# Mutations at the interface between a minibinder and a nuclear transport factor 2 family protein

The surface covered by the binder was mostly β-sheet, with an adjoining loop and part of a helix at its margins. It belonged to a nuclear transport factor 2 family protein from Pseudomonadota, which the 79-residue minibinder faced with two helices. Every structure and binding outcome described here was computed rather than measured.

Target sequence: MQDIPDKAAIEAAGLDILDRHMAALNAYDAKAMAALMHFPHPRLAEGKVTVYDGPDSNPMDLFDRLKAQDDWHHSEWNERELIQFNANKAHWRLVYTRFRTDGSVIGVYDSLYILTRLDGRWGIQSRSSFGP

Starting binder sequence: MTPEEREAARAEVRFRLHALSALIRYYRRRGTPRIAALIRQLIYISADIGQNIGTERGRRADREWTAKFEELIEAIEKQ

The two are predicted to dock like this:
Amino acid sequence: MQDIPDKAAIEAAGLDILDRHMAALNAYDAKAMAALMHFPHPRLAEGKVTVYDGPDSNPMDLFDRLKAQDDWHHSEWNERELIQFNANKAHWRLVYTRFRTDGSVIGVYDSLYILTRLDGRWGIQSRSSFGP
Amino acid sequence: MTPEEREAARAEVRFRLHALSALIRYYRRRGTPRIAALIRQLIYISADIGQNIGTERGRRADREWTAKFEELIEAIEKQ
């Protein structure tokens, strides 16, 4: 029997990972963030590639800077679209809003996340962002 | 603008962003590419309003938002 990808199952797994990713981010929980990733984890943004090498890397380092520079308080998803996939890889087109402590908007940004299934576990392998 | 007015304007932007996020989920399987594009444009205009509360730019963006929302309703009605 050929392995036919189950789109609904892959979509549900991705949405769950993305929900938990946003929750970990908004709780400022680096351990929870790392647990949802696969490593090495490259992030492409602003003409740079940052590679997080393992679970003990600081996956919240961007948000350390955003808190200091922009008063980042939390983010929310606006759109999550599964655009390409097979049984072990999924490309997600995402839109999210960043908010300040006072509820004002920092910005709205496009992103692409690559999720991979390795050893039976889906995780976020890579992010490409149109914002910082 | 009073602090209360500013907070109400911020809350309105958050409400619009939440509503638009729900609309794009709803129309993903029920809409056309034009409907999706209009909702995405509204999301970005909402961000522009929120970044410019209390300014002329923010007021212009709010007028643009209203016009774009009318386009969205028309597109939905014609599908």
């Amino acid at each position: 029997m050929q392995d036919i990808p189950d789109k609904a199952a892959i979509e549900a797994a991705g949405l769950d990972i993305l929900d938990r990713h946003m929750a970990a981010l908004n709780a400022y929980d680096a351990k929870a963030m790392a647990a949802l990733m696969h490593f090495p984890h490259p992030r492409l943004a602003e003409g740079k590639v940052t590679v997080y090498d393992g679970p003990d890397s600081n996956p919240m380092d961007l948000f350390d800077r955003l808190k200091a520079q922009d008063d980042w308080h939390h983010s929310e998803w606006n759109e999550r679209e599964l655009i390409q996939f097979n049984a072990n890889k999924a490309h997600w087109r995402l839109v999210y809003t960043r908010f300040r402590t006072d509820g004002s908007v920092i910005g709205v940004y496009d992103s692409l996340y690559i999720l991979t299934r390795l050893d039976g576990r889906w995780g976020i392998q890579s992010r490409s962002s149109f914002g910082p | 603008m009073t602090p209360e007015e500013r907070e109400a304007a911020r809350a309105e932007v958050r409400f619009r962003l939440h509503a638009l996020s729900a609309l794009i989920r709803y129309y993903r399987r029920r809409g056309t590419p034009r409907i999706a594009a209009l909702i995405r444009q509204l999301i970005y205009i909402s961000a522009d309003i929120g970044q410019n509360i209390g300014t002329e730019r923010g007021r212009r963006a709010d007028r643009e938002w209203t016009a774009k929302f009318e386009e969205l309703i028309e597109a939905i009605e014609k599908q």

On the target, V95, F99, V105 and V108 formed a nonpolar patch bordered by polar and charged residues, many of them acidic. The binder's first helix ran from target D102 and S104, across F99, to N78 and E79. Its second helix lay over target E81, R93, V108 and I106.

Each round introduced mutations into the baseline, the best design up to that point. Mutated positions always belong to the binder.

## Round 1: Y44F/A47G

With Y44F/A47G, the design was predicted to bind far better than the starting sequence. In the second helix, Y44 had rested against target V108 and hydrogen-bonded to D110. F44 gave up that bond but lay more broadly across target V95, V108, Y109 and D110, while G47 only grazed the V108 side chain that alanine had pressed against. Binder Q51 gained contact with target G107, although binder R28 and I43 lost their respective interactions with target E11 and V108.

Removing a hydroxyl and a methyl group may have let the helix settle more closely onto the sheet, but their contributions were not separated. Both mutations were carried forward.

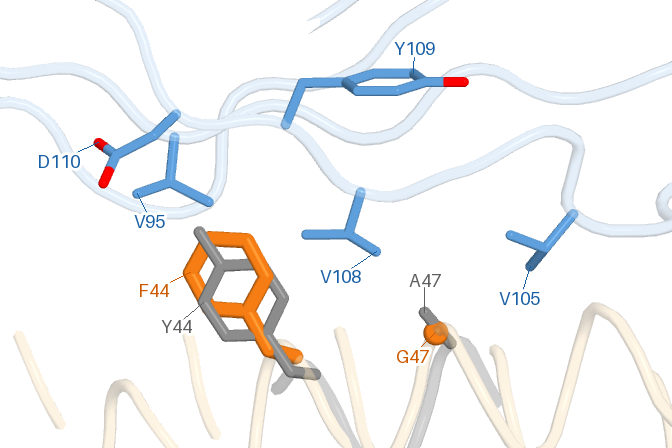
Y44F/A47G beside target V95, V108, Y109 and D110, with old side chains in gray, new ones in orange and target residues in blue. Throughout, dashed lines are the polar contacts of just the one model drawn; a bond that most other predictions lack is treated as absent in the text.

## Round 2: R10Y/R40P

R10Y/R40P made the modelled interaction much weaker and was discarded. Y10, in the first helix, still touched target S104 but lacked arginine's salt bridge to D102. P40 lost the salt bridges to target E79 and E81, and the binder shifted, breaking the bond between its S21 and the target N78 backbone. Proline cannot donate a backbone hydrogen bond, so it may also have distorted the second helix.

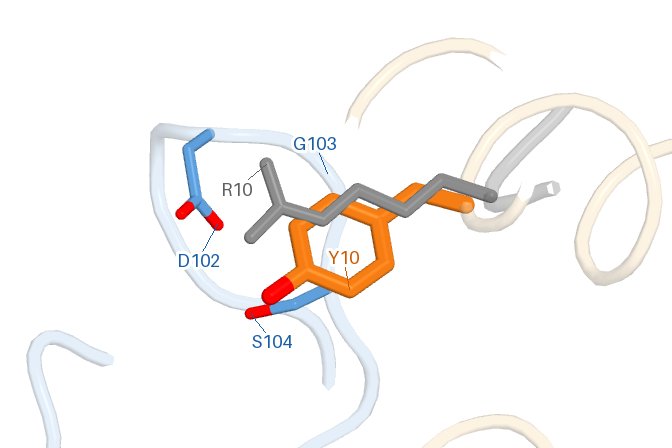
R10Y beside target D102, G103 and S104.

## Round 3: I24K/F44R

The I24K/F44R variant was predicted to bind worse, leaving the baseline in place. The binder adopted a different pose. Where I24 had leaned on target E79, K24 paired with target E76 and hydrogen-bonded to the W77 backbone. R44 left the site occupied by phenylalanine for target H74, T101 and D102. A charged side chain was probably a poor match for the valines it would otherwise have covered.

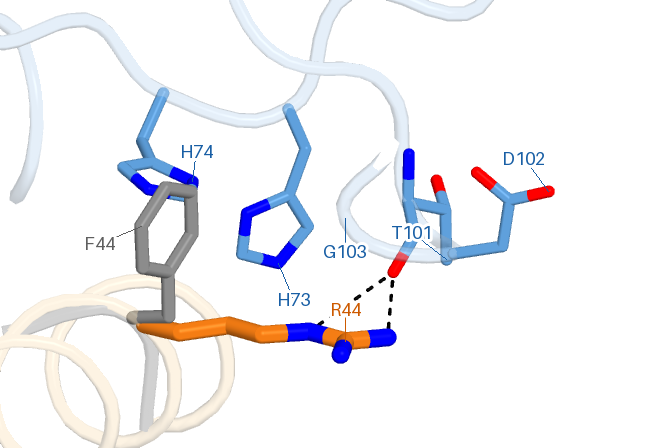
F44R near target H74, T101 and D102, with the old binder superimposed on the new pose.

## Round 4: R10N/R40P

Predicted binding was far worse with R10N/R40P, which was not kept. The binder could not be placed reliably, so its new contacts were unknown. Both mutations removed arginines that had paired with target carboxylates, at D102 for position 10 and at E79 and E81 for position 40. The helical proline, shared with round 2, was a plausible cause.

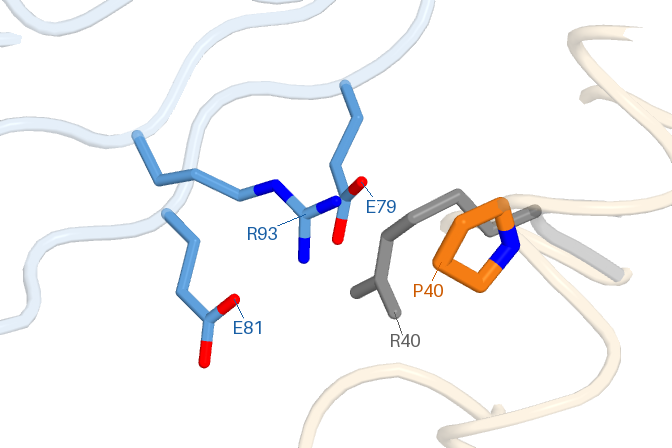
R40P near target E79, E81 and R93, with the variant superimposed on the baseline pose.

## Round 5: V13W/R14W

V13W/R14W greatly weakened the modelled interaction and was dropped. In the baseline's first helix, V13 had only brushed target V105, while R14 lay against target F99. No dependable pose emerged for the variant. Adjacent tryptophans may have been too bulky here, although there were no contacts to confirm this.

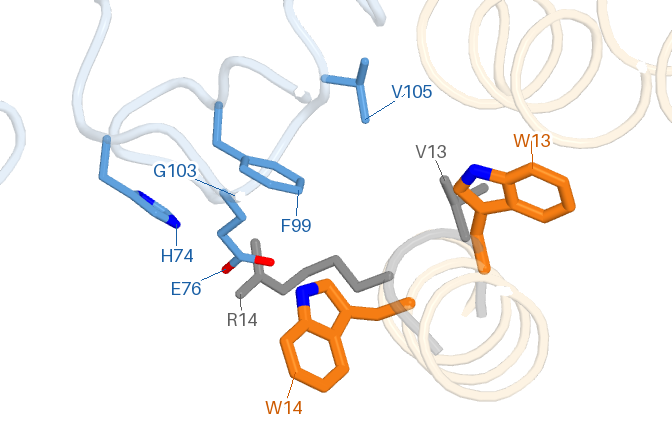
V13W/R14W overlaid on the baseline pose, near target F99, G103 and V105.

## Round 6: R28A/F44M

R28A/F44M was predicted to bind far worse and was set aside. Its position on the target was uncertain. R28 had made only marginal contact with target R80, whereas F44 had covered target V95 and V108 through D110. Exchanging a flat, rigid ring for flexible methionine seemed the likelier cost, but the pair did not isolate it.

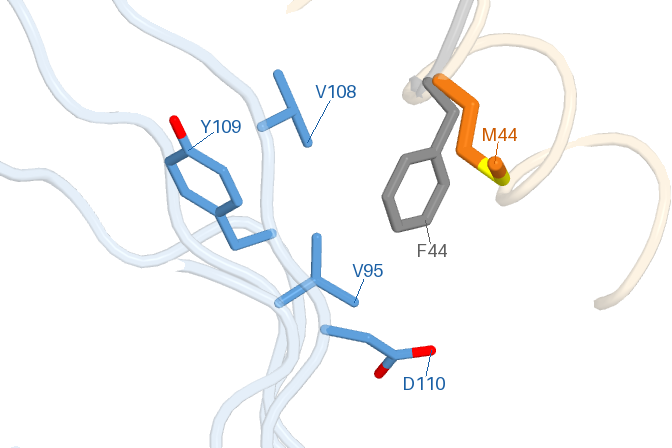
F44M overlaid on the baseline pose, with target V95, V108, Y109 and D110.

## Round 7: R10T/S21N

R10T/S21N left predicted binding essentially unchanged, and the baseline stood. T10 kept contact with target S104 without the salt bridge to D102. N21, midway along the first helix, still hydrogen-bonded to the target N78 side chain but no longer to its backbone, and binder R14 gained contact with target G103. Unless the changes offset one another, the salt bridge at position 10 contributed little.

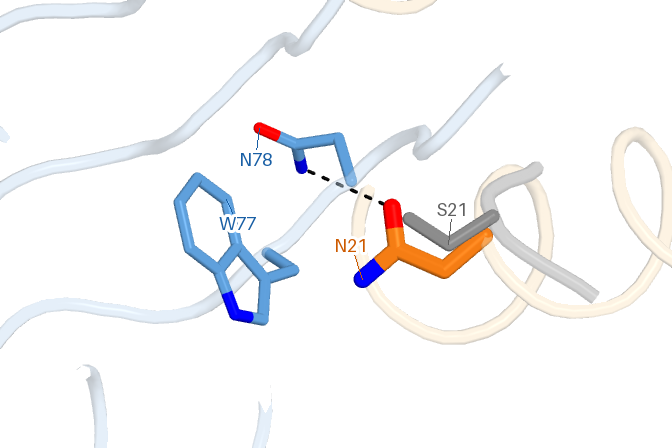
S21N beside target W77 and N78.

## Round 8: R10N/I24S

The modelled interaction became stronger with R10N/I24S, which became the new baseline. N10, like threonine, retained target S104 and gave up D102. S24 preserved isoleucine's contact with target E79 and added a hydrogen bond to it, while binder I43 also reached that glutamate. A small hydroxyl-bearing residue plausibly suited this acidic edge better than a branched hydrocarbon. The presence of R10N in an improved design also pointed to R40P as the main liability in round 4.

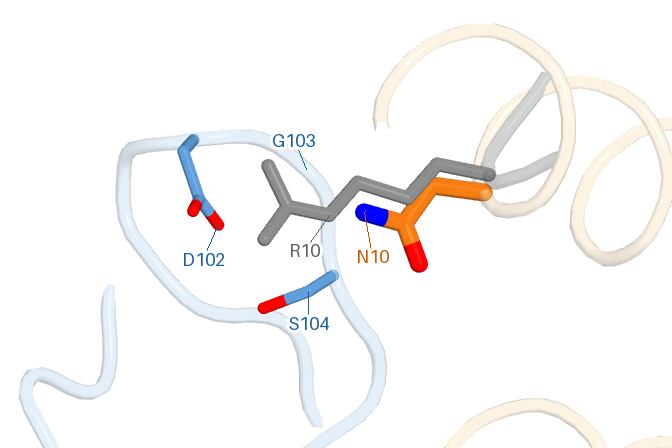
R10N beside target D102, G103 and S104.

## Round 9: F15R/A36K

F15R/A36K was predicted to bind about as well as the baseline and was not adopted. Neither position 15 in the first helix nor position 36 in the second made a persistent target contact before or after mutation. The added positive charges apparently found no partner.

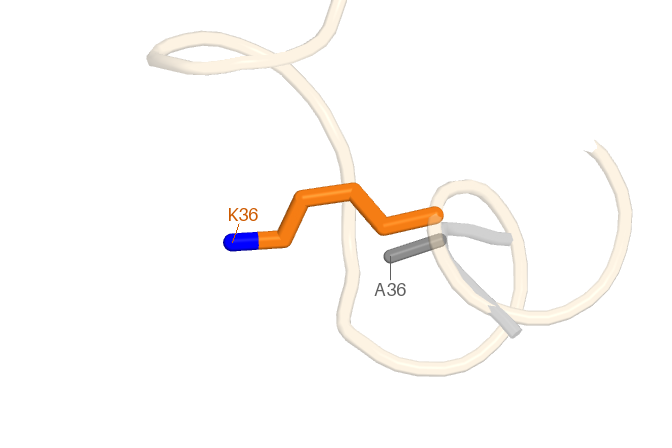
A36K, with no target residue near enough to be drawn.

## Round 10: L17F/G47N

With L17F/G47N, the modelled interaction was much weaker, so the baseline was retained. Both new side chains made closer contacts than their predecessors. F17 lay against target T97, F99, V105 and V108, which leucine had only skimmed, and N47 met target G107 and hydrogen-bonded to the V108 backbone. However, binder F44 lost target Y109 and D110, and binder Q51 lost target G107. The added bulk may have propped the second helix away from the sheet, gaining local contacts at its neighbours' expense.

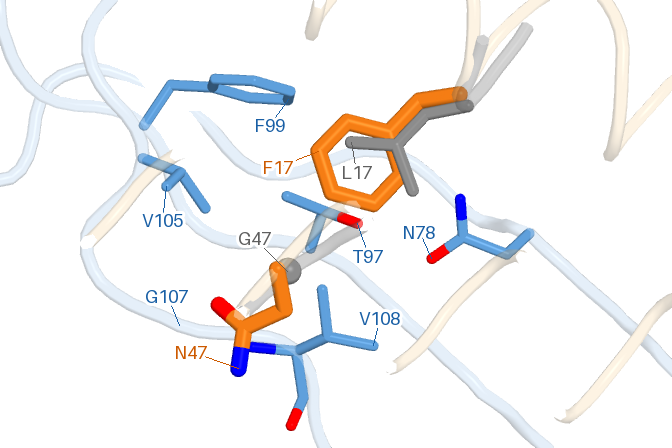
L17F/G47N among target T97, F99, V105, G107 and V108.

## Round 11: F15R/R25E/A36K

F15R/R25E/A36K was predicted to bind better, and all three mutations entered the baseline. None of these positions had previously held a steady contact. E25 now formed a salt bridge with target R80, and K36 another with target E81, while R15 remained unengaged. Binder S21 and S24 gained hydrogen bonds to the backbone of target W77 and N78, respectively, and binder L17 settled against target F99. In exchange, binder S24 and I43 released target E79.

Because this variant differed from that of round 9 only by R25E, the improvement could be traced to that mutation in this background. Reversing the charge near target R80 probably adjusted the fit enough for K36 to engage. Whether R25E would have sufficed alone was not tested.

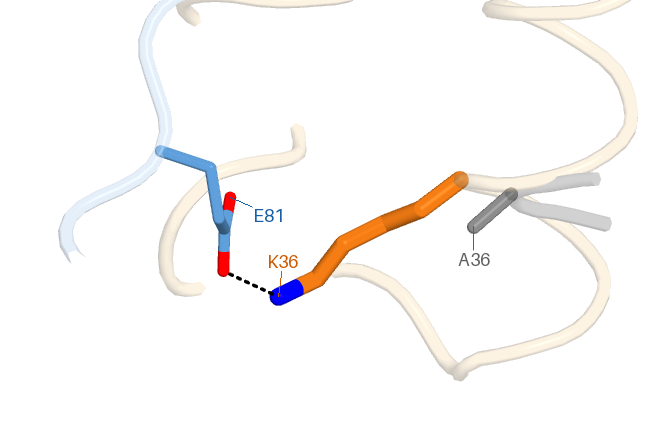
A36K beside target E81.

## Round 12: N10Y/R29H

N10Y/R29H sharply weakened the modelled interaction and was rejected. H29, in the loop between the binder's helices, lost arginine's salt bridge to target E11 and found no replacement. The binder took up a different pose, with position 10 touching target D29 instead of S104. Histidine is mostly uncharged at neutral pH, so an electrostatic anchor may have been lost, although the tyrosine could also have contributed.

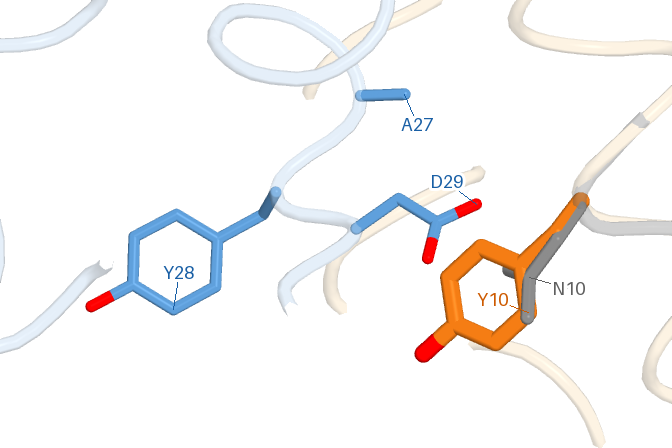
N10Y near target A27, Y28 and D29, with the old binder superimposed on the new pose.

## Round 13: E25Y/F44V/G47L

The E25Y/F44V/G47L variant was predicted to bind far worse and went no further. It yielded no trustworthy pose. The mutations removed the partner of target R80, shortened the side chain covering target V95 and V108, and put leucine where glycine had lain close to target V105 and V108. Any of these could have disrupted the fit.

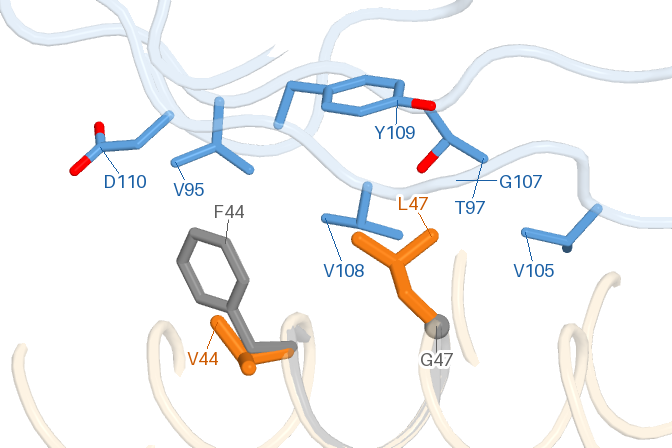
F44V/G47L overlaid on the baseline pose, near target V95, V105, V108 and D110.

## Round 14: E7K/G47R

Predicted binding fell steeply with E7K/G47R, and the baseline was unchanged. Early in the first helix, K7 lost glutamate's glancing contact with target D102. R47 pressed against target V108, but binder F44 lost target Y109 and binder Q51 no longer rested on target I106 and G107. The resemblance to round 10 suggested that a large residue at position 47 interfered with neighbouring contacts along the helix.

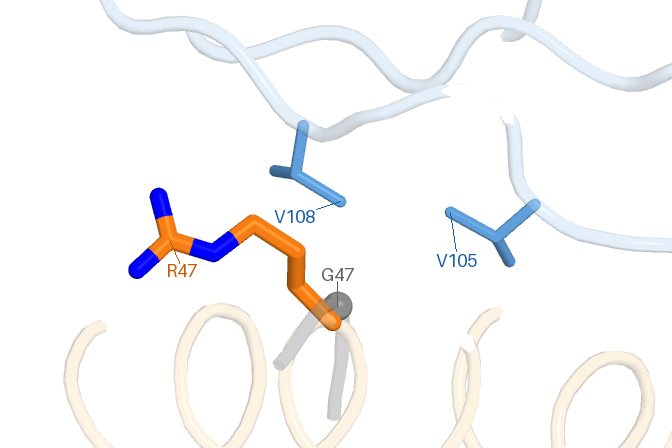
G47R beside target V105 and V108.

## Round 15: R29E/G50S

R29E/G50S gave a much weaker modelled interaction and was not retained. E29 found a salt bridge with target K7 but placed a negative charge beside target E11, arginine's former partner. In the second helix, S50 turned glycine's slight contact with target V105 into a closer one with a backbone hydrogen bond, while binder Q51 lost its packing against target I106 and G107. Repulsion, crowding or both may have outweighed the new bonds.

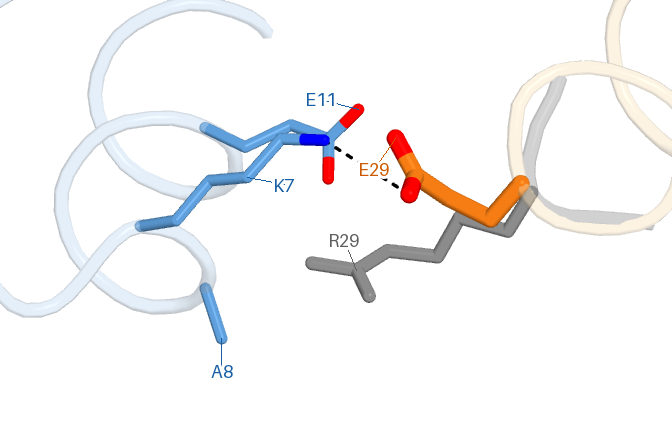
R29E beside target K7, A8 and E11.

## Round 16: N10F/H18F

N10F/H18F was predicted to bind much worse and was discarded. F10 touched target S104, as asparagine had. F18, also in the first helix, could not reproduce histidine's hydrogen bond to target E76 and made no lasting contact. That bond was the evident loss, but every variant with an aromatic residue at position 10 had fared poorly, so the cause remained ambiguous.

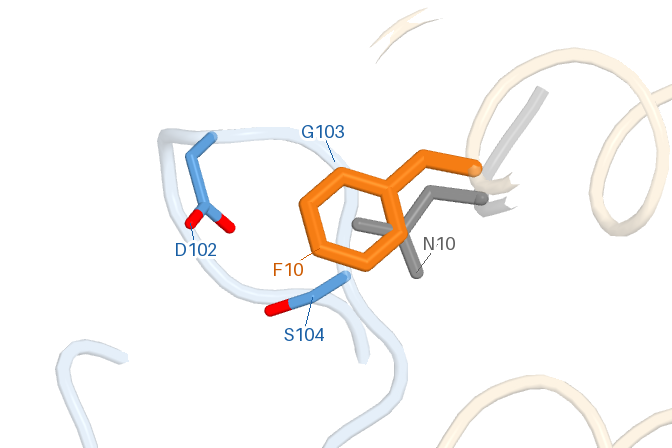
N10F beside target D102, G103 and S104.

## Round 17: V13E/R28A/I43F

The modelled interaction became far weaker with V13E/R28A/I43F, and the baseline stood. E13 lost valine's light contact with target V105. R28, at the end of the first helix, had by now been lying against target L15 and hydrogen-bonding to the R80 backbone, and alanine did neither. F43 kept target N78 and additionally reached V95, but the binder shifted. Its S21 and S24 lost their bonds to the target backbone, and its E25 parted from target R80. A missing anchor at position 28 or extra bulk at position 43 could have displaced the helix.

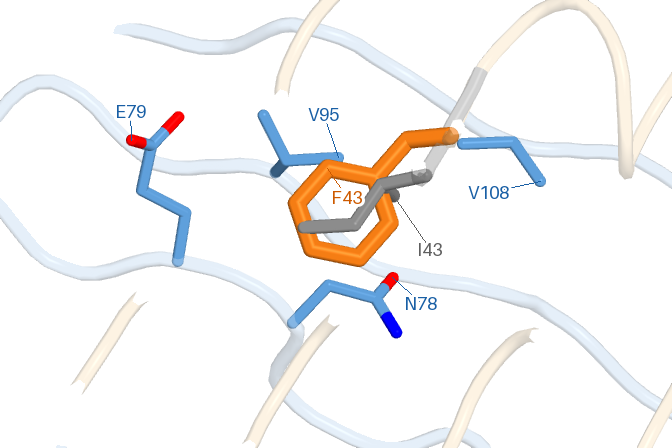
I43F among target N78, E79, V95 and V108.

## Round 18: R28Y/F44I

R28Y/F44I made predicted binding far worse and was dropped. No reliable arrangement of the complex was obtained. Tyrosine replaced the arginine that had reached target L15 and R80, and β-branched isoleucine may have covered target V95 and V108 less well than a flat ring. As with methionine and valine, this hinted that hydrophobicity alone was insufficient at position 44, although each had been accompanied by other mutations.

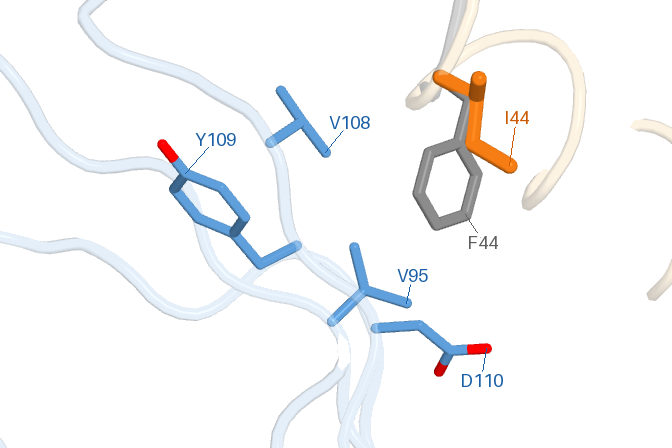
F44I overlaid on the baseline pose, with target V95, V108, Y109 and D110.

## Round 19: E7R/I43E

With E7R/I43E, the design was predicted to bind far worse, and neither mutation was kept. The binder's placement was too uncertain to assign contacts. E7 had scarcely reached target D102, whereas I43 had rested on target N78. Glutamate at position 43 would have brought a negative charge near target E79, a possible source of repulsion.

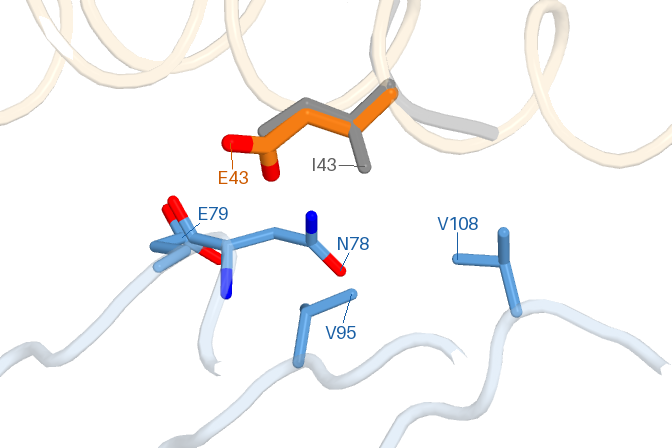
I43E overlaid on the baseline pose, near target N78, E79, V95 and V108.

## The design carrying R10N/F15R/I24S/R25E/A36K/Y44F/A47G

The best design overall was that of round 11, which included the mutations from rounds 1 and 8. It was predicted to bind far better than the starting sequence, and its interface was modelled with confidence.

Final binder sequence: MTPEEREAANAEVRRRLHALSALSEYYRRRGTPRIKALIRQLIFISGDIGQNIGTERGRRADREWTAKFEELIEAIEKQ

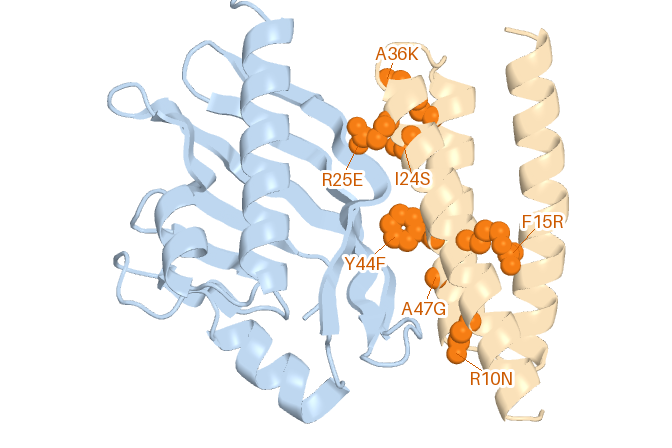
The whole final complex, with the target in pale blue, the binder in pale orange and side chains that differ from the start as orange spheres.

Over the target's nonpolar patch, the predictions favored a close-fitting second helix. Binder F44 provided a flat aromatic ring over target V95 and V108, G47 left room beside it, and Q51 hydrogen-bonded to the target I106 backbone. Medium-sized aliphatic residues at binder positions 17 and 43 covered target F99 and N78, respectively, with binder R14 also lying against F99.

Along the polar edge, the predictions favored hydrogen bonding and complementary charge. Binder H18 bonded to target E76, and small polar residues at positions 21 and 24 engaged target W77 and N78. An acid at position 25 met target R80, while basic residues at positions 29, 36 and 40 paired with target E11, E81 and E79, respectively. Binder R28 reached target L15 and the R80 backbone, and position 10 needed no charge.

The predictions disfavored proline at position 40, large residues at 47, replacement of F44 by nonaromatic residues, tryptophans at 13 and 14, and loss of H18 or R29. Since these mutations were tested in combination, their individual effects remained inferences. Added contacts were no guarantee of better predicted binding, particularly when they cost F44 or Q51 their fit against the sheet.